# A minibinder against a bacterial methyltransferase domain

The target is a bacterial macrocin-O-methyltransferase domain protein. Its site combines a largely hydrophobic helical face with neighbouring strands and charged loops.

Target sequence: MEDIPGNFVECGSCKGGSGALLAWVIKRYSRRPRLLYAFDTFEGMPEPTTVDIHEGIPANLTGAGVGALKAPMAENIQLICQKLEIQDIVIPVKGLFAQTLPQYQSKIGNIAFLHADGDWYESTMDIFNTLYDQVVPHGKIQVDDYGYWDGCKKALHDFEQSRQEQFNLHLIDYTAVWFTKGEQ

Starting binder, 64 residues: MSERIERLLRSGNSEYAKVLKYFIAFEALGISAREAYRVLKEASEYFDDFVKDSNLLEKIEKAL

Predicted complex (target, then binder):
Amino acid sequence: MEDIPGNFVECGSCKGGSGALLAWVIKRYSRRPRLLYAFDTFEGMPEPTTVDIHEGIPANLTGAGVGALKAPMAENIQLICQKLEIQDIVIPVKGLFAQTLPQYQSKIGNIAFLHADGDWYESTMDIFNTLYDQVVPHGKIQVDDYGYWDGCKKALHDFEQSRQEQFNLHLIDYTAVWFTKGEQ
Amino acid sequence: MSERIERLLRSGNSEYAKVLKYFIAFEALGISAREAYRVLKEASEYFDDFVKDSNLLEKIEKAL
Repeated sequence: MEDIPGNFVECGSCKGGSGALLAWVIKRYSRRPRLLYAFDTFEGMPEPTTVDIHEGIPANLTGAGVGALKAPMAENIQLICQKLEIQDIVIPVKGLFAQTLPQYQSKIGNIAFLHADGDWYESTMDIFNTLYDQVVPHGKIQVDDYGYWDGCKKALHDFEQSRQEQFNLHLIDYTAVWFTKGEQ
Repeated sequence: MSERIERLLRSGNSEYAKVLKYFIAFEALGISAREAYRVLKEASEYFDDFVKDSNLLEKIEKAL
């Protein structure tokens, strides 16, 4: 089975557990050199917008709002990476997506796997507006909060419409979906 | 990934969904479903909280 060229990008790494497993697999099984870029504030969720709603309840009223999911780098992702000896694969990038993704866009280059886990409308739009075009043909795109946060779902469909594309979404579970770049 | 494996992993709980997410990422690495099974089995020895359903790996193996 042919591999897909490009790096791995995770937007919304939080504590870094999923990225660590993927990087551990990349180090042992990838047939070409790859890095995993892990973007997060690492200091909690940014301000949601009014469309960031779950089952009729605005995000700020759910306990998932501003400051939630704080995961300092030294105590989480960096510690895991040190323990697993994958620091040579994982590139953690601290900050808001609107700031960090444009700064790293060129450095990332081609993307084989894009994991969009930013929850909010604006976070999801930042991810797709900046990185979607770098996902190579046959590359995999995963969106964790499509079915959970109304804002995430709206962002993906707004982006899809703006591109005049039709993504062939596959369900993972109630909340997450995935699709393949270029597949209709 | 085979339709049988994907269907299995969508039929279960959050742990099944987590494994499906890894299988999707592994496809980008060119890892077949059979290889993905072996990779996950090896990874479960290094990641204490990775797979809590002791039978999940067996169900995947049978669906291959």

All structures and outcomes here are computed rather than measured, with each effect reflecting how a predicted interface is rated. Changed positions always belong to the binder.

## The helical face and its surroundings

What follows from V to R at position 39 and E to R at position 42? V39 packs against target V25 and Y29, while E42 touches target W24 and hydrogen-bonds to Y29. The modelled interface deteriorates. R39 keeps only Y29, and R42 sits near target R28, suggesting lost packing and charge repulsion.

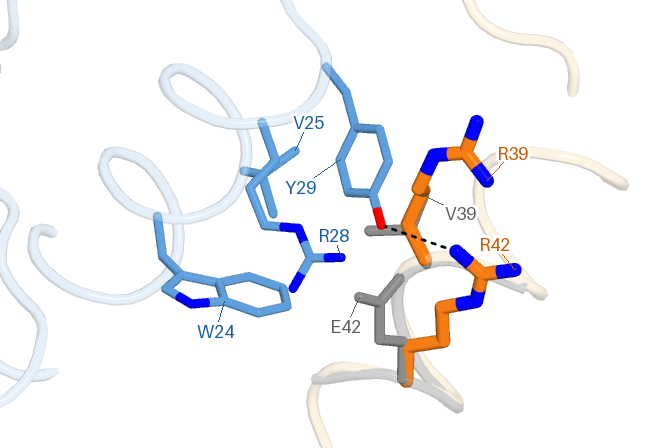
E42R and V39R near target W24, V25, R28 and Y29, with old side chains gray, new ones orange and target residues blue. The close-ups each come from a single predicted structure, whose polar contacts are dashed; the text follows the consensus of the predictions, so the two can differ.

The next trial makes E to N at position 27 and F to L at position 47. How much matters in E27's salt bridge to target K140 and F47's packing on target A20, L21, W24 and L84? The modelled interface holds about level. N27 only grazes the target and L47 keeps just L84, so the lost contacts seem dispensable here. The starting binder stays the best design so far.

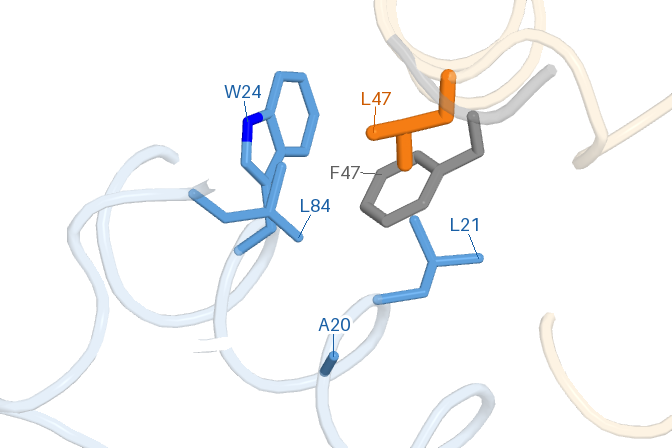
F47L beside target A20, L21, W24 and L84.

## Along the binder's second helix

What about L to I at position 20 and L to K at position 29? L20 touches target I172, and L29 fills a pocket formed by target F8, I26 and R34. The modelled interface deteriorates sharply, and no reliable pose emerges. Burying a charge near F8 and I26 could be costly, but there are no contacts to confirm this.

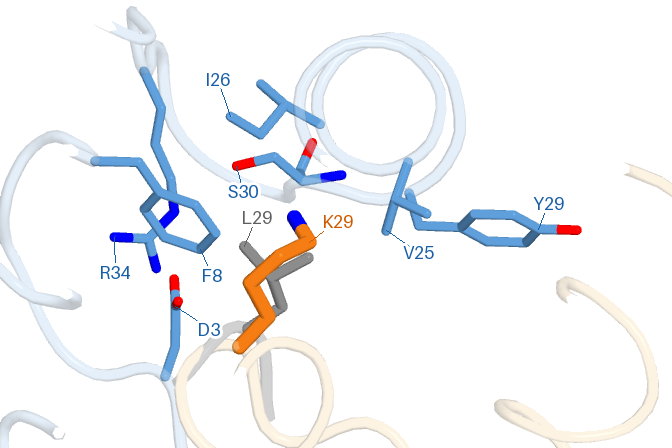
L29K amid target F8, V25, I26 and R34.

Suppose E to L at position 27 replaces the partner of target K140, while L to I at position 29 reshapes the pocket residue? A large deterioration of the modelled interface follows. L27 packs on target K140 and W178, and I29 keeps target F8 and I26 but shifts from R34 to S30 and R31. Isoleucine, branched near the backbone, may fit less well, though either change could be responsible.

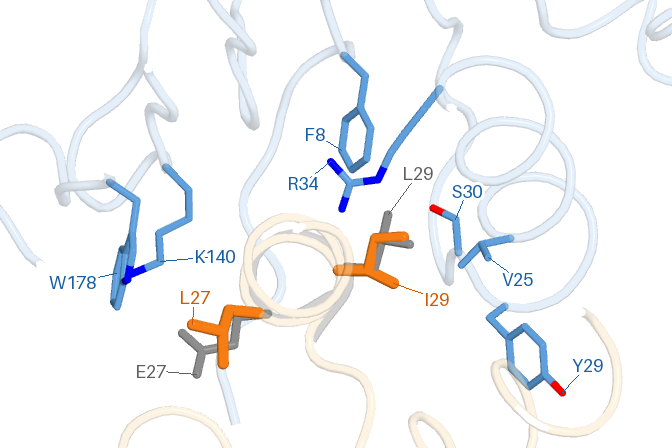
L29I and E27L with target F8, R34, K140 and W178.

How does the design take A to G at position 17 and K to R at position 21? A17 touches target D173, while K21 packs on target Q142 and I172 and forms a salt bridge with D144. The modelled interface is essentially unchanged. G17 makes little contact, and R21 keeps lysine's partners and adds a bridge to target D173. Either positive side chain appears to suit this acidic patch.

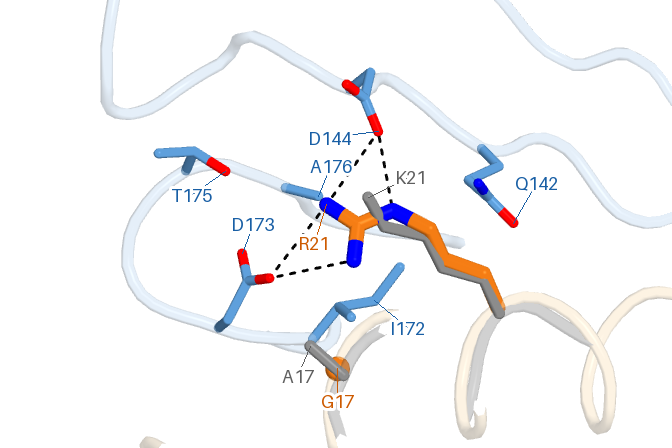
K21R and A17G near target Q142, D144, I172 and D173.

What if K to A at position 21 and L to S at position 29 shorten the residues touching target D144 and F8? The modelled interface deteriorates greatly. A21 retains only target I172, and S29 merely brushes the pocket. Losing a salt bridge and hydrophobic packing together probably explains it.

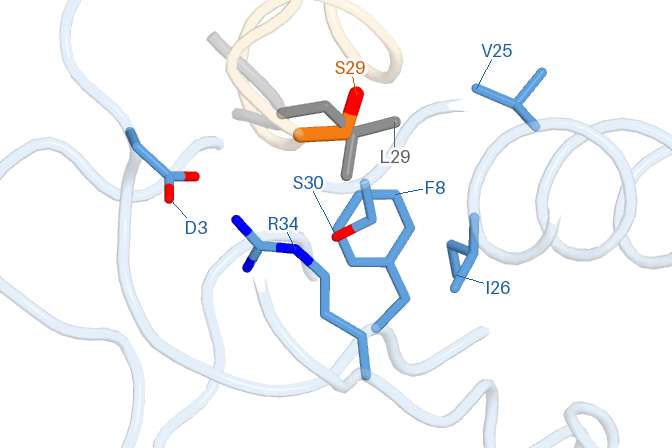
L29S facing target F8, V25, I26 and R34.

Take I to M at position 24, where isoleucine touches target K140, I172 and W178, with L to A at position 29 in the pocket. What results? The modelled interface deteriorates steeply. M24 keeps only target W178 and A29 only target F8, so both spots are probably underfilled.

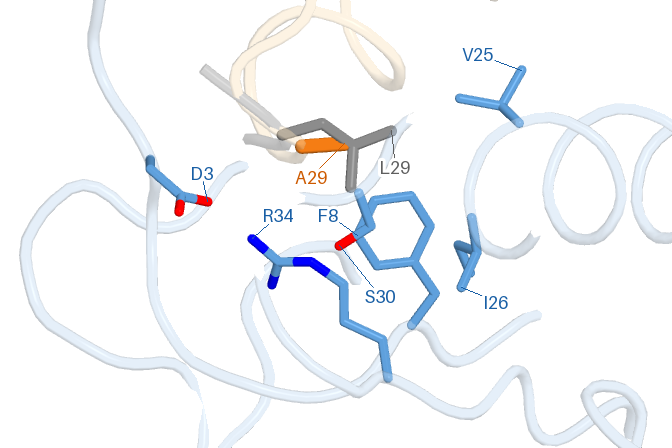
L29A near target F8, I26 and R34.

What comes of K to V at position 21, opposite target D144, and L to F at position 29, against target F8? The modelled interface deteriorates. V21 still touches target Q142 and I172 but cannot form the salt bridge. F29 adds target V25 and S30, yet the extra packing apparently does not compensate, or the rigid ring fits awkwardly.

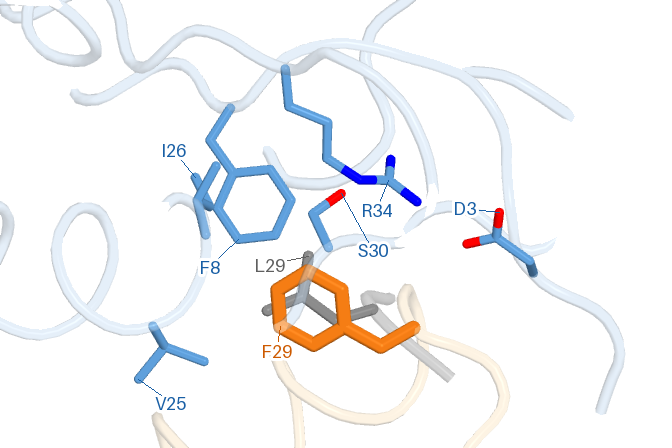
L29F among target F8, V25, I26, S30 and R34.

This trial pairs L to Y at position 29, in the pocket, with I to N at position 31, a loop residue skimming target M1, V25 and Y29. Where does that lead? It leads to a deterioration of the modelled interface, even with binder K21 intact. Y29 of the binder gains target V25 and S30 but loses R34, and N31 stays marginal. The pocket may disfavor rings, although the loop change could contribute.

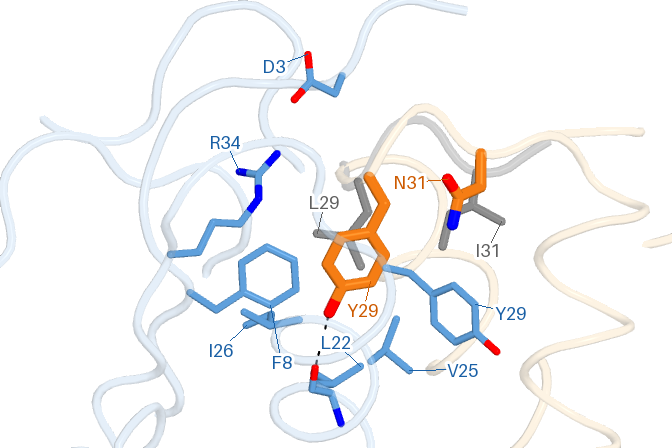
L29Y and I31N near target F8, V25, I26 and Y29.

How do K to T at position 21 and E to I at position 27 fare, replacing the partners of target D144 and K140? The modelled interface deteriorates severely. T21 touches only target Q142, and I27 packs on target K140. Both salt bridges are gone, and since the trial with N27 tolerated losing one, the loss at position 21 is the likelier cause.

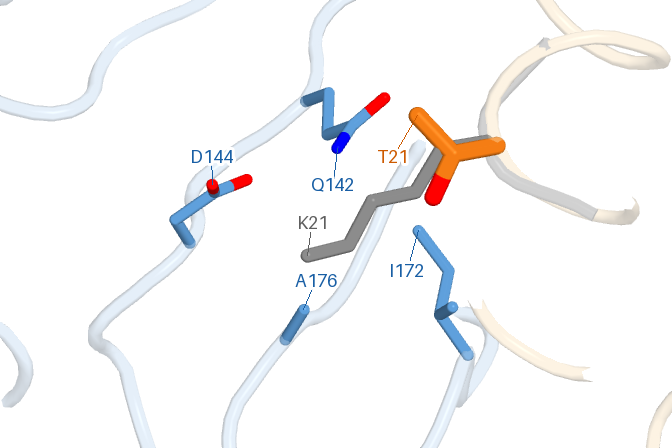
K21T with target Q142, D144 and I172.

Consider A to L at position 28 and S to G at position 32. A28 packs on target I4, F8 and A112 and shares a backbone hydrogen bond with I4, while S32 grazes target M1. What happens? The modelled interface deteriorates heavily. L28 loses that bond and turns toward target F113 and K140, and G32 makes no lasting contact. The larger side chain probably holds the backbones apart.

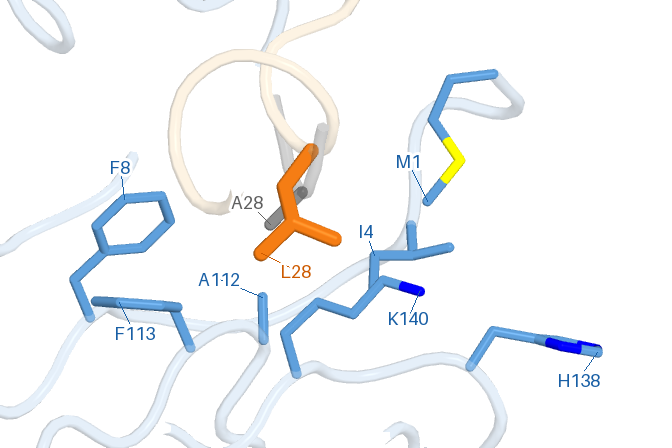
L28, from the A28L change, near target I4, F8, A112, F113 and K140.

And A to H at position 28, beside target I4, with G to N at position 30, which lightly touches target M1, E2, D3 and R31? The modelled interface again deteriorates sharply. H28 moves to target F113, K140 and W178 without the backbone bond, and N30 remains peripheral. This also suggests little room at position 28.

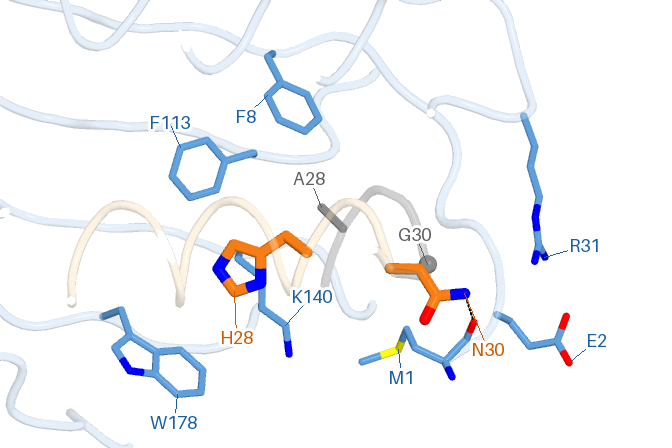
A28H and G30N with target M1, F8, R31, F113 and K140.

## The pocket and the flanking contacts

What is the effect of L to S at position 29, in the pocket, with Y to K at position 46, which rests on target W24? The modelled interface deteriorates. K46 touches target W24 and L84, but S29 hardly engages, and binder A28 loses its backbone bond. The decline is smaller than when S29 accompanied A21, consistent with a role for binder K21.

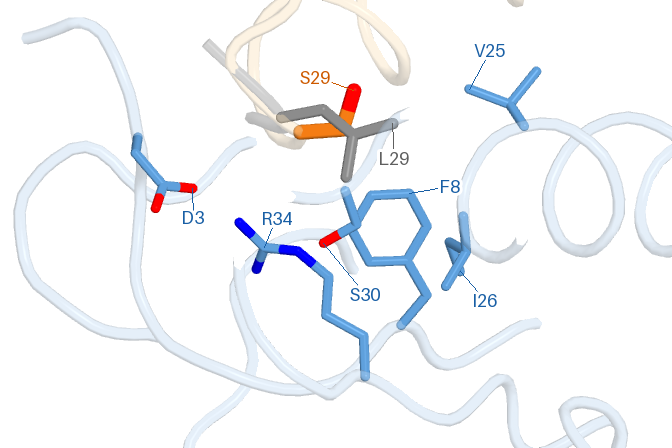
L29S opposite target F8, V25, I26 and R34.

Still working from the starting binder, what do L to M at position 29 and V to I at position 39 do? L29 touches target F8, I26 and R34, and V39 touches target V25 and Y29. The modelled interface improves, making this the best design so far. M29 keeps leucine's partners and adds target V25 and S30, I39 keeps valine's, and binder E27 loses its salt bridge. Phenylalanine reached the same residues, so methionine's flexibility may be what counts, though I39 could share the credit.

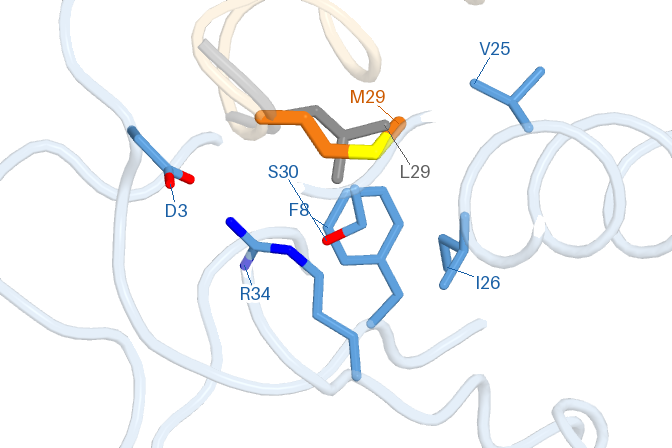
L29M among target F8, V25, I26, S30 and R34.

With M29 and I39 carried forward, what follows L to V at position 20, against target I172, and A to Y at position 25, against target L22 and F113? The modelled interface deteriorates greatly. V20 loses steady contact, while Y25 keeps alanine's partners. Its bulk may wedge the helix away, since binder F26 and M29 also lose some packing.

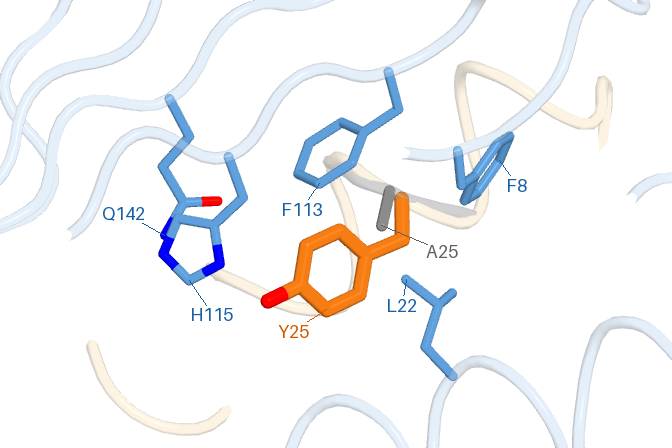
A25Y near target F8, L22 and F113.

What about R to S at position 10 and F to Y at position 47? In the best design so far, R10 touches target L171, and F47 touches target L21, W24 and L84. The modelled interface improves, and both changes are kept. S10 only skims the target, Y47 packs on target K83 and L84, and binder F50 gains target A20 and W24. The two rings may cover this face better together, but neither change is tested alone.

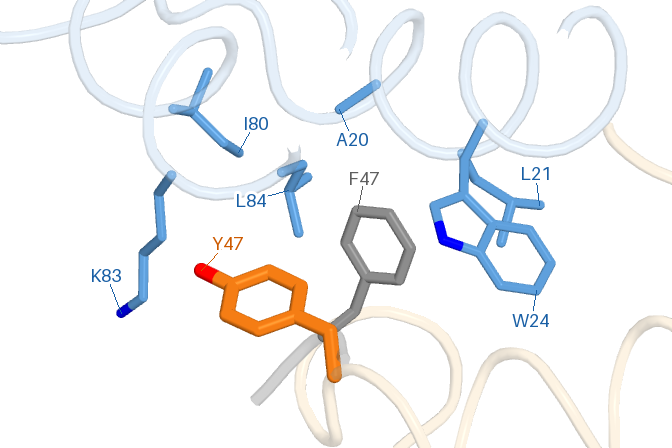
F47Y with target A20, L21, W24, K83 and L84.

## What this target wants

The best design overall carries S10, M29, I39 and Y47, and its interface is confidently predicted and improved over the start.

Final binder: MSERIERLLSSGNSEYAKVLKYFIAFEAMGISAREAYRILKEASEYYDDFVKDSNLLEKIEKAL

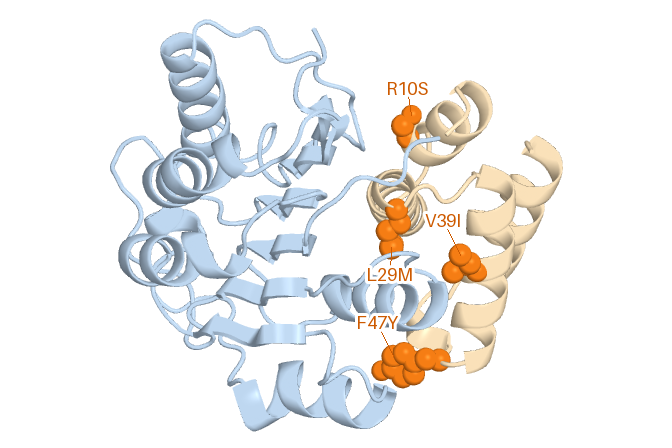
The final complex, with the target pale blue, the binder pale orange and side chains that differ from the start as orange spheres.

Since every trial pairs two changes, preferences at single positions are inferences. The predictions favor a second helix with K or R at position 21 for target D144, L20 and I24 against target I172, and small alanines at positions 25 and 28, the latter allowing a backbone bond to target I4. Position 29 does best with flexible, hydrophobic methionine against target F8, V25, I26 and R34. On the helical face, the models favor I39, E42 near target Y29, and aromatic binder residues Y46, Y47 and F50 around target W24 and L84. The salt bridge from position 27 appears optional.

The predictions argue against bulk at positions 25 and 28, uncharged replacements at 21, positive charge near target R28, and small, charged, aromatic or beta-branched side chains at 29.